Q: The target is ribonuclease P protein component 1 from a Candidatus Woesearchaeota archaeon: MHKVKKLVKDELIGRTVEIVGSANRANIGLRGRVVDETKNLLVIETSSGLKKPLKKTSVFQISYLGDKITVKGVLLMGAPEERIKTKVKNENRS

The starting antibody Fv, numbered sequentially along its heavy (HC) and light (LC) chains, is: VH: EVQLLQSGAELVRPGALVKLSCKASGFTFYNFFIHWVKQRPEQGLEWFGWILPVSDLIIYDPKFQGKASITADTSSNTAYLQLSSLTSEDTAVYYCAGTDLYVDYLDYWGQGTSVTVSS VL: DVLMTQTPLSLPVSLGDQASISCRSSQSLLDSDGDSMLEWYLQKPGQSPKLLIYKASNRFSGVPDRFSGSGSGTDFTLKISRVEAEDLGVYYCFQTFENETTFGGGTKLEIK

Folding the sequences together gives this model.
């Protein structure tokens, strides 16, 4: 569980990801490397080009710290700087 | 106030099936790890598994994967542990415990549910 | 699987004694941030377990300062500087480093 806690607070760019669930069924099985991220989207470089799945409606399997972690994209909502800042904000609450 | 409230004691026959509940009160457990822990009489704590409801991520101890089924219903703020093919070795107190995904040191324990398997 | 080994299994003491409980893991619990993902719990008779220490050495809110945790990686120690009657019960270490989290076998702290 510690790796899941770290994942949701970490930058996802460079991570290998597979879409294992999606409101858009054409996205299921797409696999690639995260090349960019916004509040609502992952941008994934796949063999068939760049894909921009919505986080909120997708389930991802992410290679992280030697494991494959399956998470709903709703856990990954928010811009990378906002998710990372949540950790720093909790540490600097004065 | 934040707490985990577990279902009442169960007396069941061998081979039966039982479903235990763990209701979160005072918080939304959607972003919590909900653990299930077994303690046989005069024995130590055995971790069964956890669920993270927001992702439907479920991890089991392999020893219990065929015995236990962990689910959650986010609309009722309730986690469930289903135990199947009960034997005397399943006679135990079963705890649920919760820890927050986003803060480092929240930890909540239910009061435990006694399950007695007798012929 | 991460195996957690506690010693001793039983620790008889007199009130006011110092107590020391050991926990060893079969693999390192040290994460990339330098935290050891090891917790200590106390279970008093008839009660649910309660958190004492997290990340090997941090006391949880409301835990008396006579409790201290130390160690890193694979070897961990819980110390009680002056045992009180309310400290009696069974102590468990718990690793959260892996997704499959693991309890130690427990150490019963009891009166001589």
């Amino acid at each position: 569980m510690h790796k899941v806690k770290k994942l949701v607070k970490d930058e996802l760019i460079g991570r290998t990801v597979e879409i294992v669930g999606s409101a858009n069924r054409a996205n299921i099985g797409l696999r690639g490397r995260v090349v960019d991220e916004t509040k609502n989207l992952l941008v994934i470089e796949t063999s068939s080009g760049l894909k921009k799945p919505l986080k909120k409606t997708s389930v991802f399997q992410i290679s992280y710290l030697g494991d494959k972690i399956t998470v709903k994209g709703v856990l990954l909502m928010g811009a990378p700087e906002e998710r990372i800042k949540t950790k720093v904000k909790n540490e600097n609450r004065s | 106030e934040v707490q985990l409230l577990q279902s009442g004691a169960e007396l069941v026959r061998p081979g039966a099936l039982v479903k235990l509940s763990c209701k979160a009160s005072g918080f939304t457990f959607y972003n919590f790890f909900i653990h299930w822990v077994k303690q046989r009489p005069e024995q130590g704590l055995e971790w069964f598994g956890w669920i993270l409801p927001v992702s439907d991520l479920i991890i089991y101890d392999p020893k219990f994967q065929g015995k236990a089924s962990i689910t959650a219903d986010t609309s009722s703020n309730t986690a469930y542990l289903q135990l199947s093919s009960l034997t005397s070795e399943d006679t135990a107190v079963y705890y649920c415990a919760g820890t927050d995904l986003y803060v480092d040191y929240l930890d909540y324990w239910g009061q435990g549910t006694s399950v007695t398997v007798s012929s | 699987d991460v195996l957690m080994t506690q010693t001793p299994l039983s620790l008889p003491v007199s009130l006011g004694d110092q107590a020391s409980i050991s926990c060893r893991s079969s693999q390192s619990l040290l994460d990339s941030d330098g935290d050891s993902m090891l917790e200590w719990y106390l279970q008093k008779p008839g009660q649910s377990p309660k958190l004492l220490i997290y990340k090997a050495s941090n006391r949880f809110s409301g835990v008396p300062d006579r409790f201290s945790g130390s160690g890193s990686g694979t070897d961990f120690t819980l110390k009680i500087s002056r045992v009180e009657a309310e400290d009696l019960g069974v102590y468990y270490c718990f690793q959260t480093f892996e997704n499959e989290t693991t309890f130690g076998g427990g150490t019963k702290l009891e009166i001589k």

A: All structures and binding effects here come from computation, not experiment.

Q: The first candidate mutates HC phenylalanine 33 to tryptophan, HC aspartate 104 to glutamine and LC phenylalanine 97 to glutamate. What happens?

A: HC Phe33, in CDR-H1, rests against target Met1, Val4 and Lys5; HC Asp104 pairs with target Lys9; LC Phe97 grazes target His2. The combination is computed to be unfavorable. No reliable pose emerges, leaving the cause open.

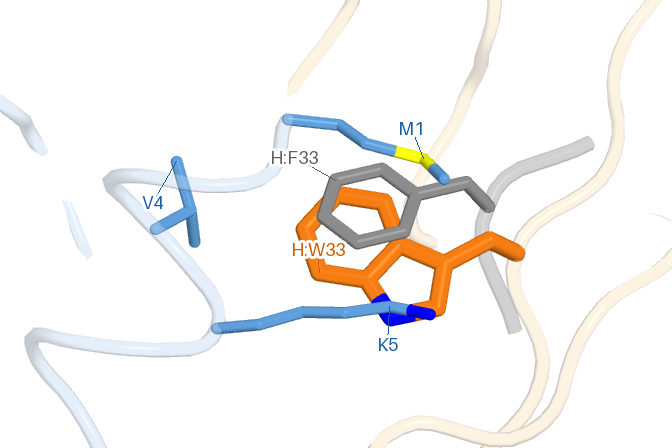
HC phenylalanine 33 to tryptophan beside target Met1, Val4 and Lys5, with old side chains gray, new orange and target residues blue. Only one of the repeated predictions is pictured each time, with dashes for its possible hydrogen bonds; a bond that most other predictions lack is treated as absent in the text.

Q: What about HC phenylalanine 33 to tyrosine, HC aspartate 100 to valine and LC aspartate 33 to histidine?

A: HC Asp100 makes a backbone hydrogen bond to target Lys5, and LC Asp33 a salt bridge to target Lys6. This is computed to be strongly unfavorable. The pose is uncertain, but losing two acids beside a lysine-rich helix may hurt.

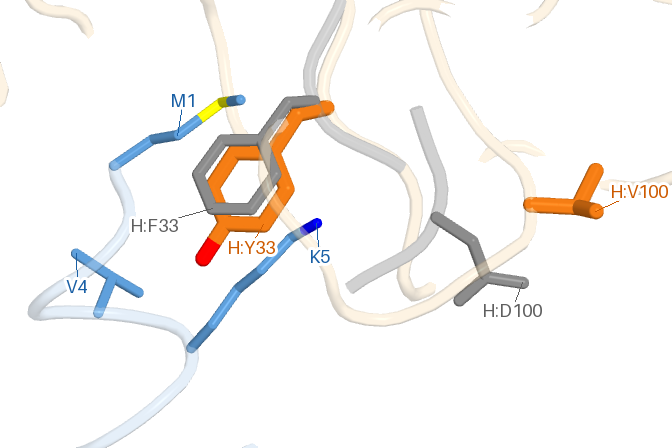
HC phenylalanine 33 to tyrosine and aspartate 100 to valine, overlaid near target Met1, Val4 and Lys5.

Q: And HC tyrosine 30 to phenylalanine with HC aspartate 100 to leucine?

A: HC Tyr30 only brushes target Val74, while HC Asp100 holds target Lys5. The pair is computed to be unfavorable, again without a dependable pose. Both hydrophobic replacements of HC Asp100 fare poorly, though neither comes alone.

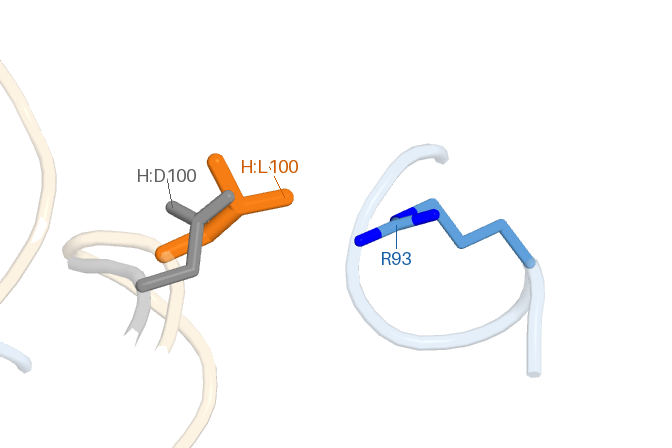
HC aspartate 100 to leucine, with target Arg93.

Q: How do HC serine 55 to asparagine and LC threonine 96 to tyrosine fare?

A: HC Ser55, in CDR-H2, touches target Lys72 and Leu75. LC Thr96, in CDR-L3, contacts target Met1 and bonds backbone to backbone with His2. The result is computed to be favorable and becomes the best design so far. HC Asn55 hydrogen-bonds to the target backbone at Thr70 and Lys72, its amide plausibly suiting that strand. LC Tyr96 adds packing against target His2, so either could contribute.

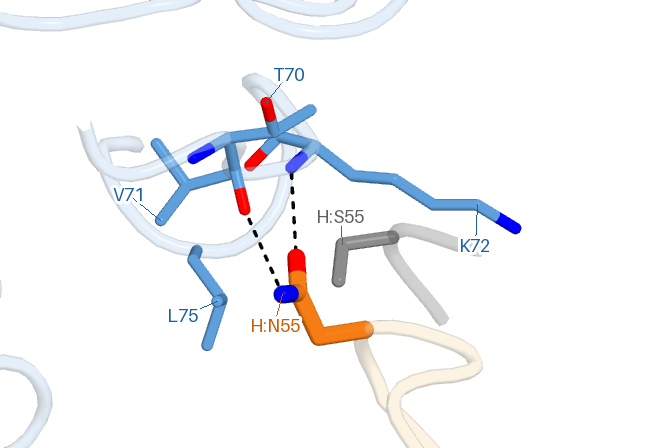
HC serine 55 to asparagine beside target Thr70, Val71, Lys72 and Leu75.

Q: From there, what of HC asparagine 55 to glutamate, LC phenylalanine 97 to tyrosine and LC glutamate 98 to tryptophan?

A: HC Asn55 grips the strand, while LC Phe97 and Glu98 make backbone bonds to target His2 and Met1. These mutations are computed to be unfavorable. Both backbone bonds vanish, as does the bond to target Thr70, suggesting a loosened hold on terminus and strand.

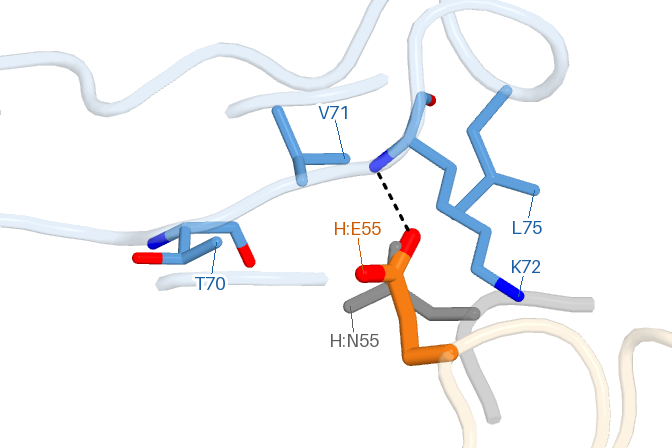
HC asparagine 55 to glutamate beside target Thr70, Val71, Lys72 and Leu75.

Q: What follows from HC histidine 35 to methionine, HC valine 103 to tyrosine and LC asparagine 99 to leucine?

A: HC His35 and LC Asn99 contact target Met1; HC Val103, in CDR-H3, skims target Lys5. The trio is computed to be favorable and is carried forward. In a shifted pose, HC Met35 still meets target Met1, HC Tyr103 reaches target Lys89 and Arg93, and LC Leu99 lies against target Asp67 and Ile69. Broader packing may explain the gain.

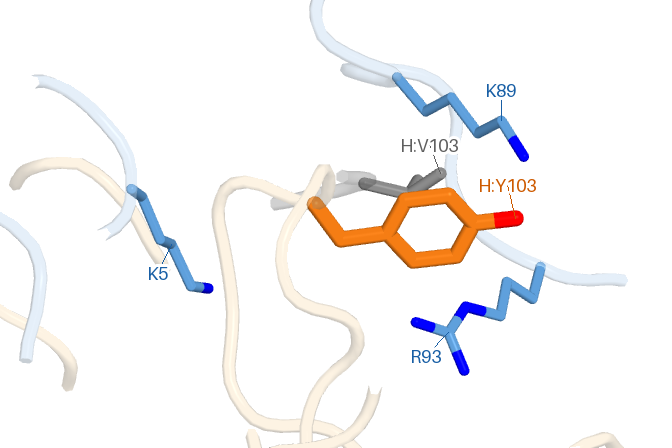
HC valine 103 to tyrosine, overlaid near target Lys5, Lys89 and Arg93.

Q: Then HC asparagine 55 to tryptophan, tyrosine 103 to glutamine and aspartate 104 to serine?

A: These contact the target's strand, Lys89 and Arg93, and Val88, respectively. The change is computed to be strongly unfavorable. HC Trp55 gains hydrophobic contacts but loses the strand hydrogen bonds, and HC Gln103 gives up the tyrosine's packing. Bulk apparently cannot offset the combined losses.

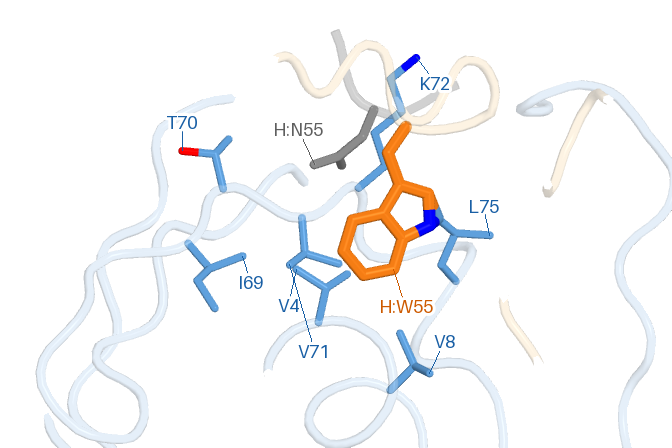
HC asparagine 55 to tryptophan among target Val4, Val8, Val71 and Leu75.

Q: What about HC tyrosine 102 to tryptophan and tyrosine 108 to phenylalanine?

A: Both are peripheral, the former near target Val8, Val88 and Lys89, the latter near Arg93. The effect is computed to be neutral, so neither is kept. HC Trp102 settles against target Val8 and Lys9, perhaps balancing HC Tyr103's lost contact with target Lys89.

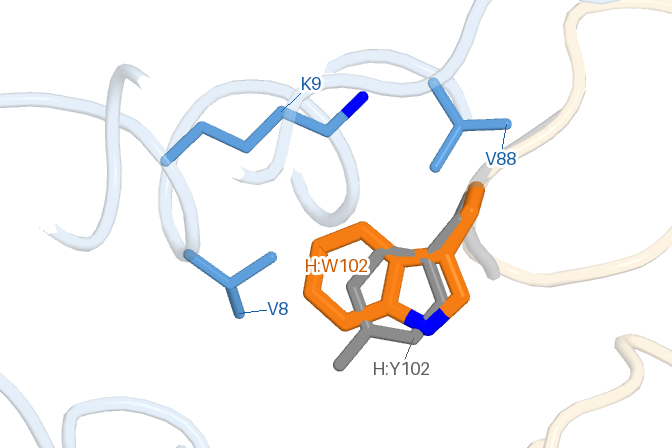
HC tyrosine 102 to tryptophan near target Val8, Lys9 and Val88.

Q: And HC phenylalanine 33 to leucine with tyrosine 102 to histidine?

A: HC Phe33 spans target Met1, Val4 and Lys5, whereas HC Tyr102 contributes little contact. Together the mutations are computed to be strongly unfavorable. HC Leu33 misses target Val4, and HC His102 meets target Thr86. Leucine may cover the helix less well than the ring.

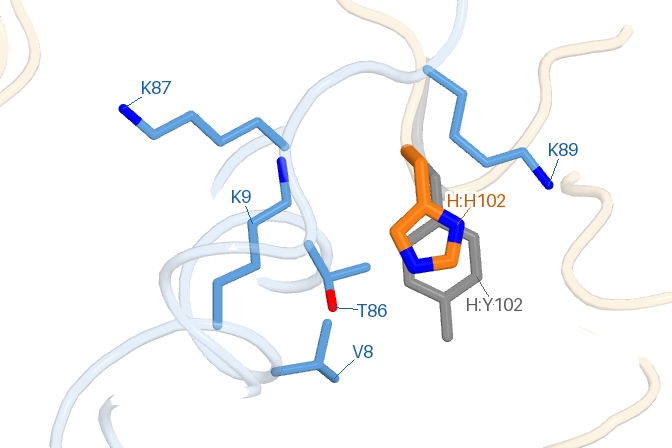
HC tyrosine 102 to histidine near target Val8, Lys9 and Thr86.

Q: How about HC tyrosine 105 to phenylalanine, LC phenylalanine 60 to leucine and LC threonine 101 to serine?

A: In order, the originals hydrogen-bond to target Glu91's backbone, graze Asn92 and touch Met1. This candidate is computed to be neutral and is set aside. HC Phe105 packs against target Asn90 and Glu91 instead, suggesting the hydrogen bond is dispensable.

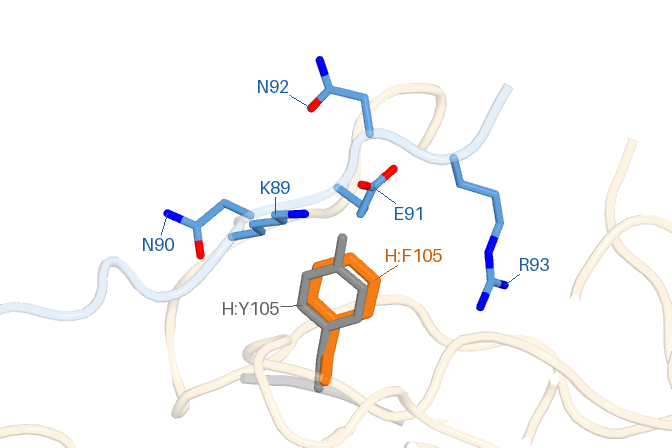
HC tyrosine 105 to phenylalanine near target Asn90 and Glu91.

Q: What do HC tyrosine 105 to asparagine and LC phenylalanine 97 to tyrosine do?

A: HC Tyr105 bonds to target Glu91, and LC Phe97 lies against target His2 and Lys3. The pair is computed to be favorable, giving a new best design so far. HC Asn105 has no stable contact and LC Tyr97 keeps the same partners, so direct contacts don't explain it. New backbone bonds from HC Leu101 and Tyr102 to target Lys5 and Lys9 may help.

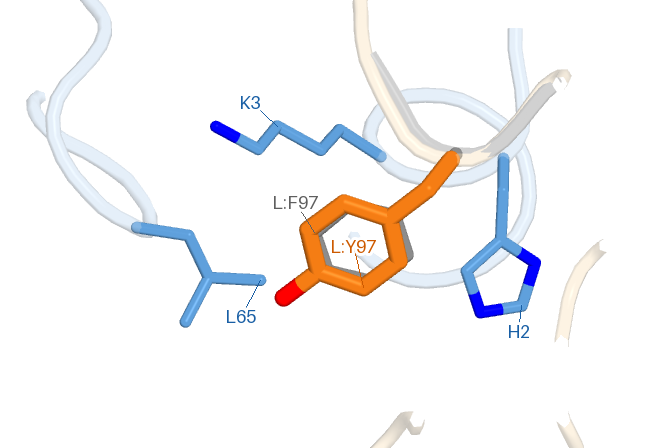
LC phenylalanine 97 to tyrosine near target His2, Lys3 and Leu65.

Q: And LC aspartate 31 to arginine with LC methionine 37 to histidine?

A: Both CDR-L1 residues touch target His2, the aspartate also hydrogen-bonding to it. The outcome is computed to be strongly unfavorable, with no trustworthy pose. Arginine could be repelled by the target's nearby lysines.

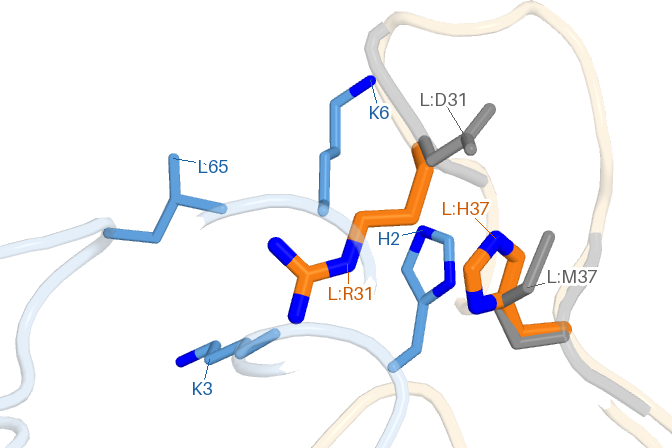
LC aspartate 31 to arginine and methionine 37 to histidine, overlaid near target His2, Lys3 and Lys6.

Q: What about HC asparagine 55 to serine, HC leucine 101 to alanine and LC tyrosine 96 to threonine?

A: These hold the target's strand, Lys5 and His2, respectively. Shrinking all three is computed to be strongly unfavorable. HC Ser55 loses target Thr70 and Leu75, and HC Ala101 scarcely reaches target Lys5, probably weakening two patches at once.

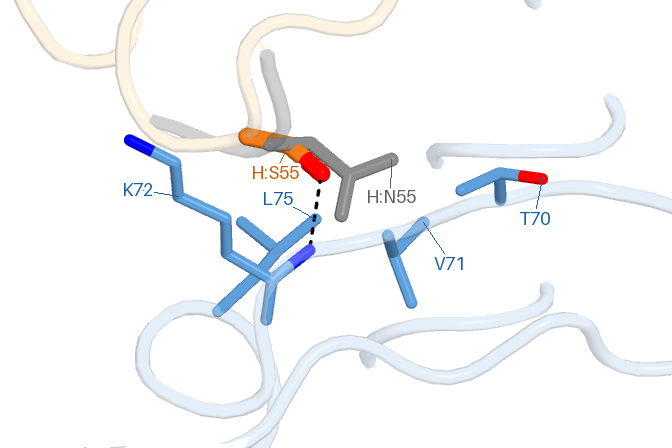
HC asparagine 55 to serine, overlaid near target Thr70, Val71, Lys72 and Leu75.

Q: Suppose HC asparagine 55 to serine and LC tyrosine 96 to threonine come with LC tyrosine 97 to leucine?

A: LC Tyr97 packs against target His2 and Lys3, with a backbone bond to the latter. This version is computed to be unfavorable. LC Leu97 makes only glancing contact and HC Ser55 retains just its bond to target Lys72; both losses may matter.

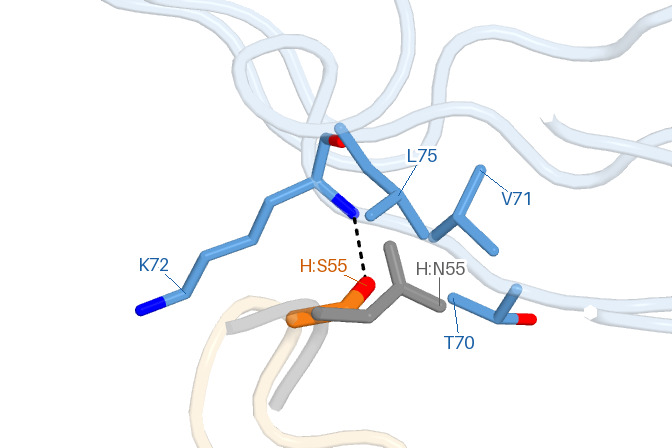
HC asparagine 55 to serine, overlaid beside target Thr70 through Lys72 and Leu75.

Q: And HC asparagine 55 to aspartate with LC methionine 37 to phenylalanine?

A: The originals contact the target's strand and His2. The pair is computed to be neutral and is not kept. LC Phe37 still touches target His2. HC Asp55 preserves packing against target Val71 and Leu75 and the Lys72 bond, so the Thr70 bond may be expendable.

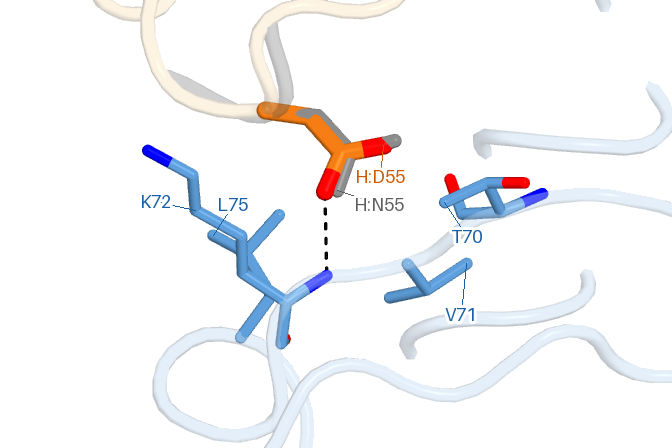
HC asparagine 55 to aspartate, overlaid near target Thr70, Val71, Lys72 and Leu75.

Q: Which design comes out best?

A: The one with HC Met35, Asn55, Tyr103 and Asn105 and LC Tyr96, Tyr97 and Leu99, predicted to bind far better than the start: VH: EVQLLQSGAELVRPGALVKLSCKASGFTFYNFFIMWVKQRPEQGLEWFGWILPVNDLIIYDPKFQGKASITADTSSNTAYLQLSSLTSEDTAVYYCAGTDLYYDNLDYWGQGTSVTVSS VL: DVLMTQTPLSLPVSLGDQASISCRSSQSLLDSDGDSMLEWYLQKPGQSPKLLIYKASNRFSGVPDRFSGSGSGTDFTLKISRVEAEDLGVYYCFQYYELETTFGGGTKLEIK

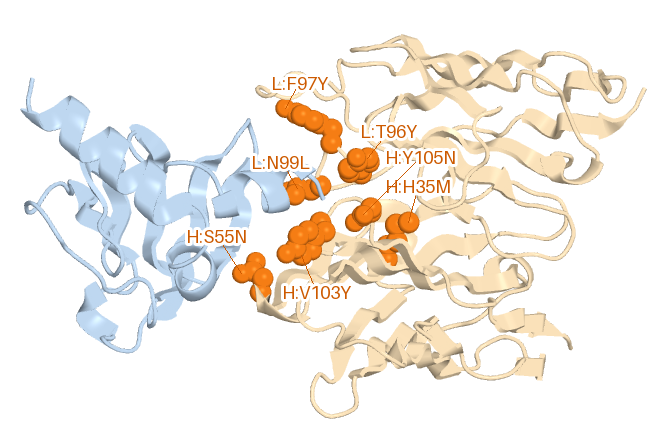
The final complex, target pale blue and binder pale orange, with mutated side chains as orange spheres.

Q: What does this target want from a binder?

A: The predictions favor enclosing its N-terminus with HC Phe33, Met35 and Trp50, and with aromatics at LC 96 and 97, whose backbones pair with target His2 and Lys3. They favor acids at HC 100 and 104 and LC 31, 33 and 98 around the basic helix, leucine at HC 101 against target Lys5, and asparagine or aspartate at HC 55 along the strand. They disfavor removing those acids, adding positive charge at LC 31, replacing HC Phe33, or putting serine, glutamate or tryptophan at HC 55. Because the mutations come in groups, each individual preference remains an inference.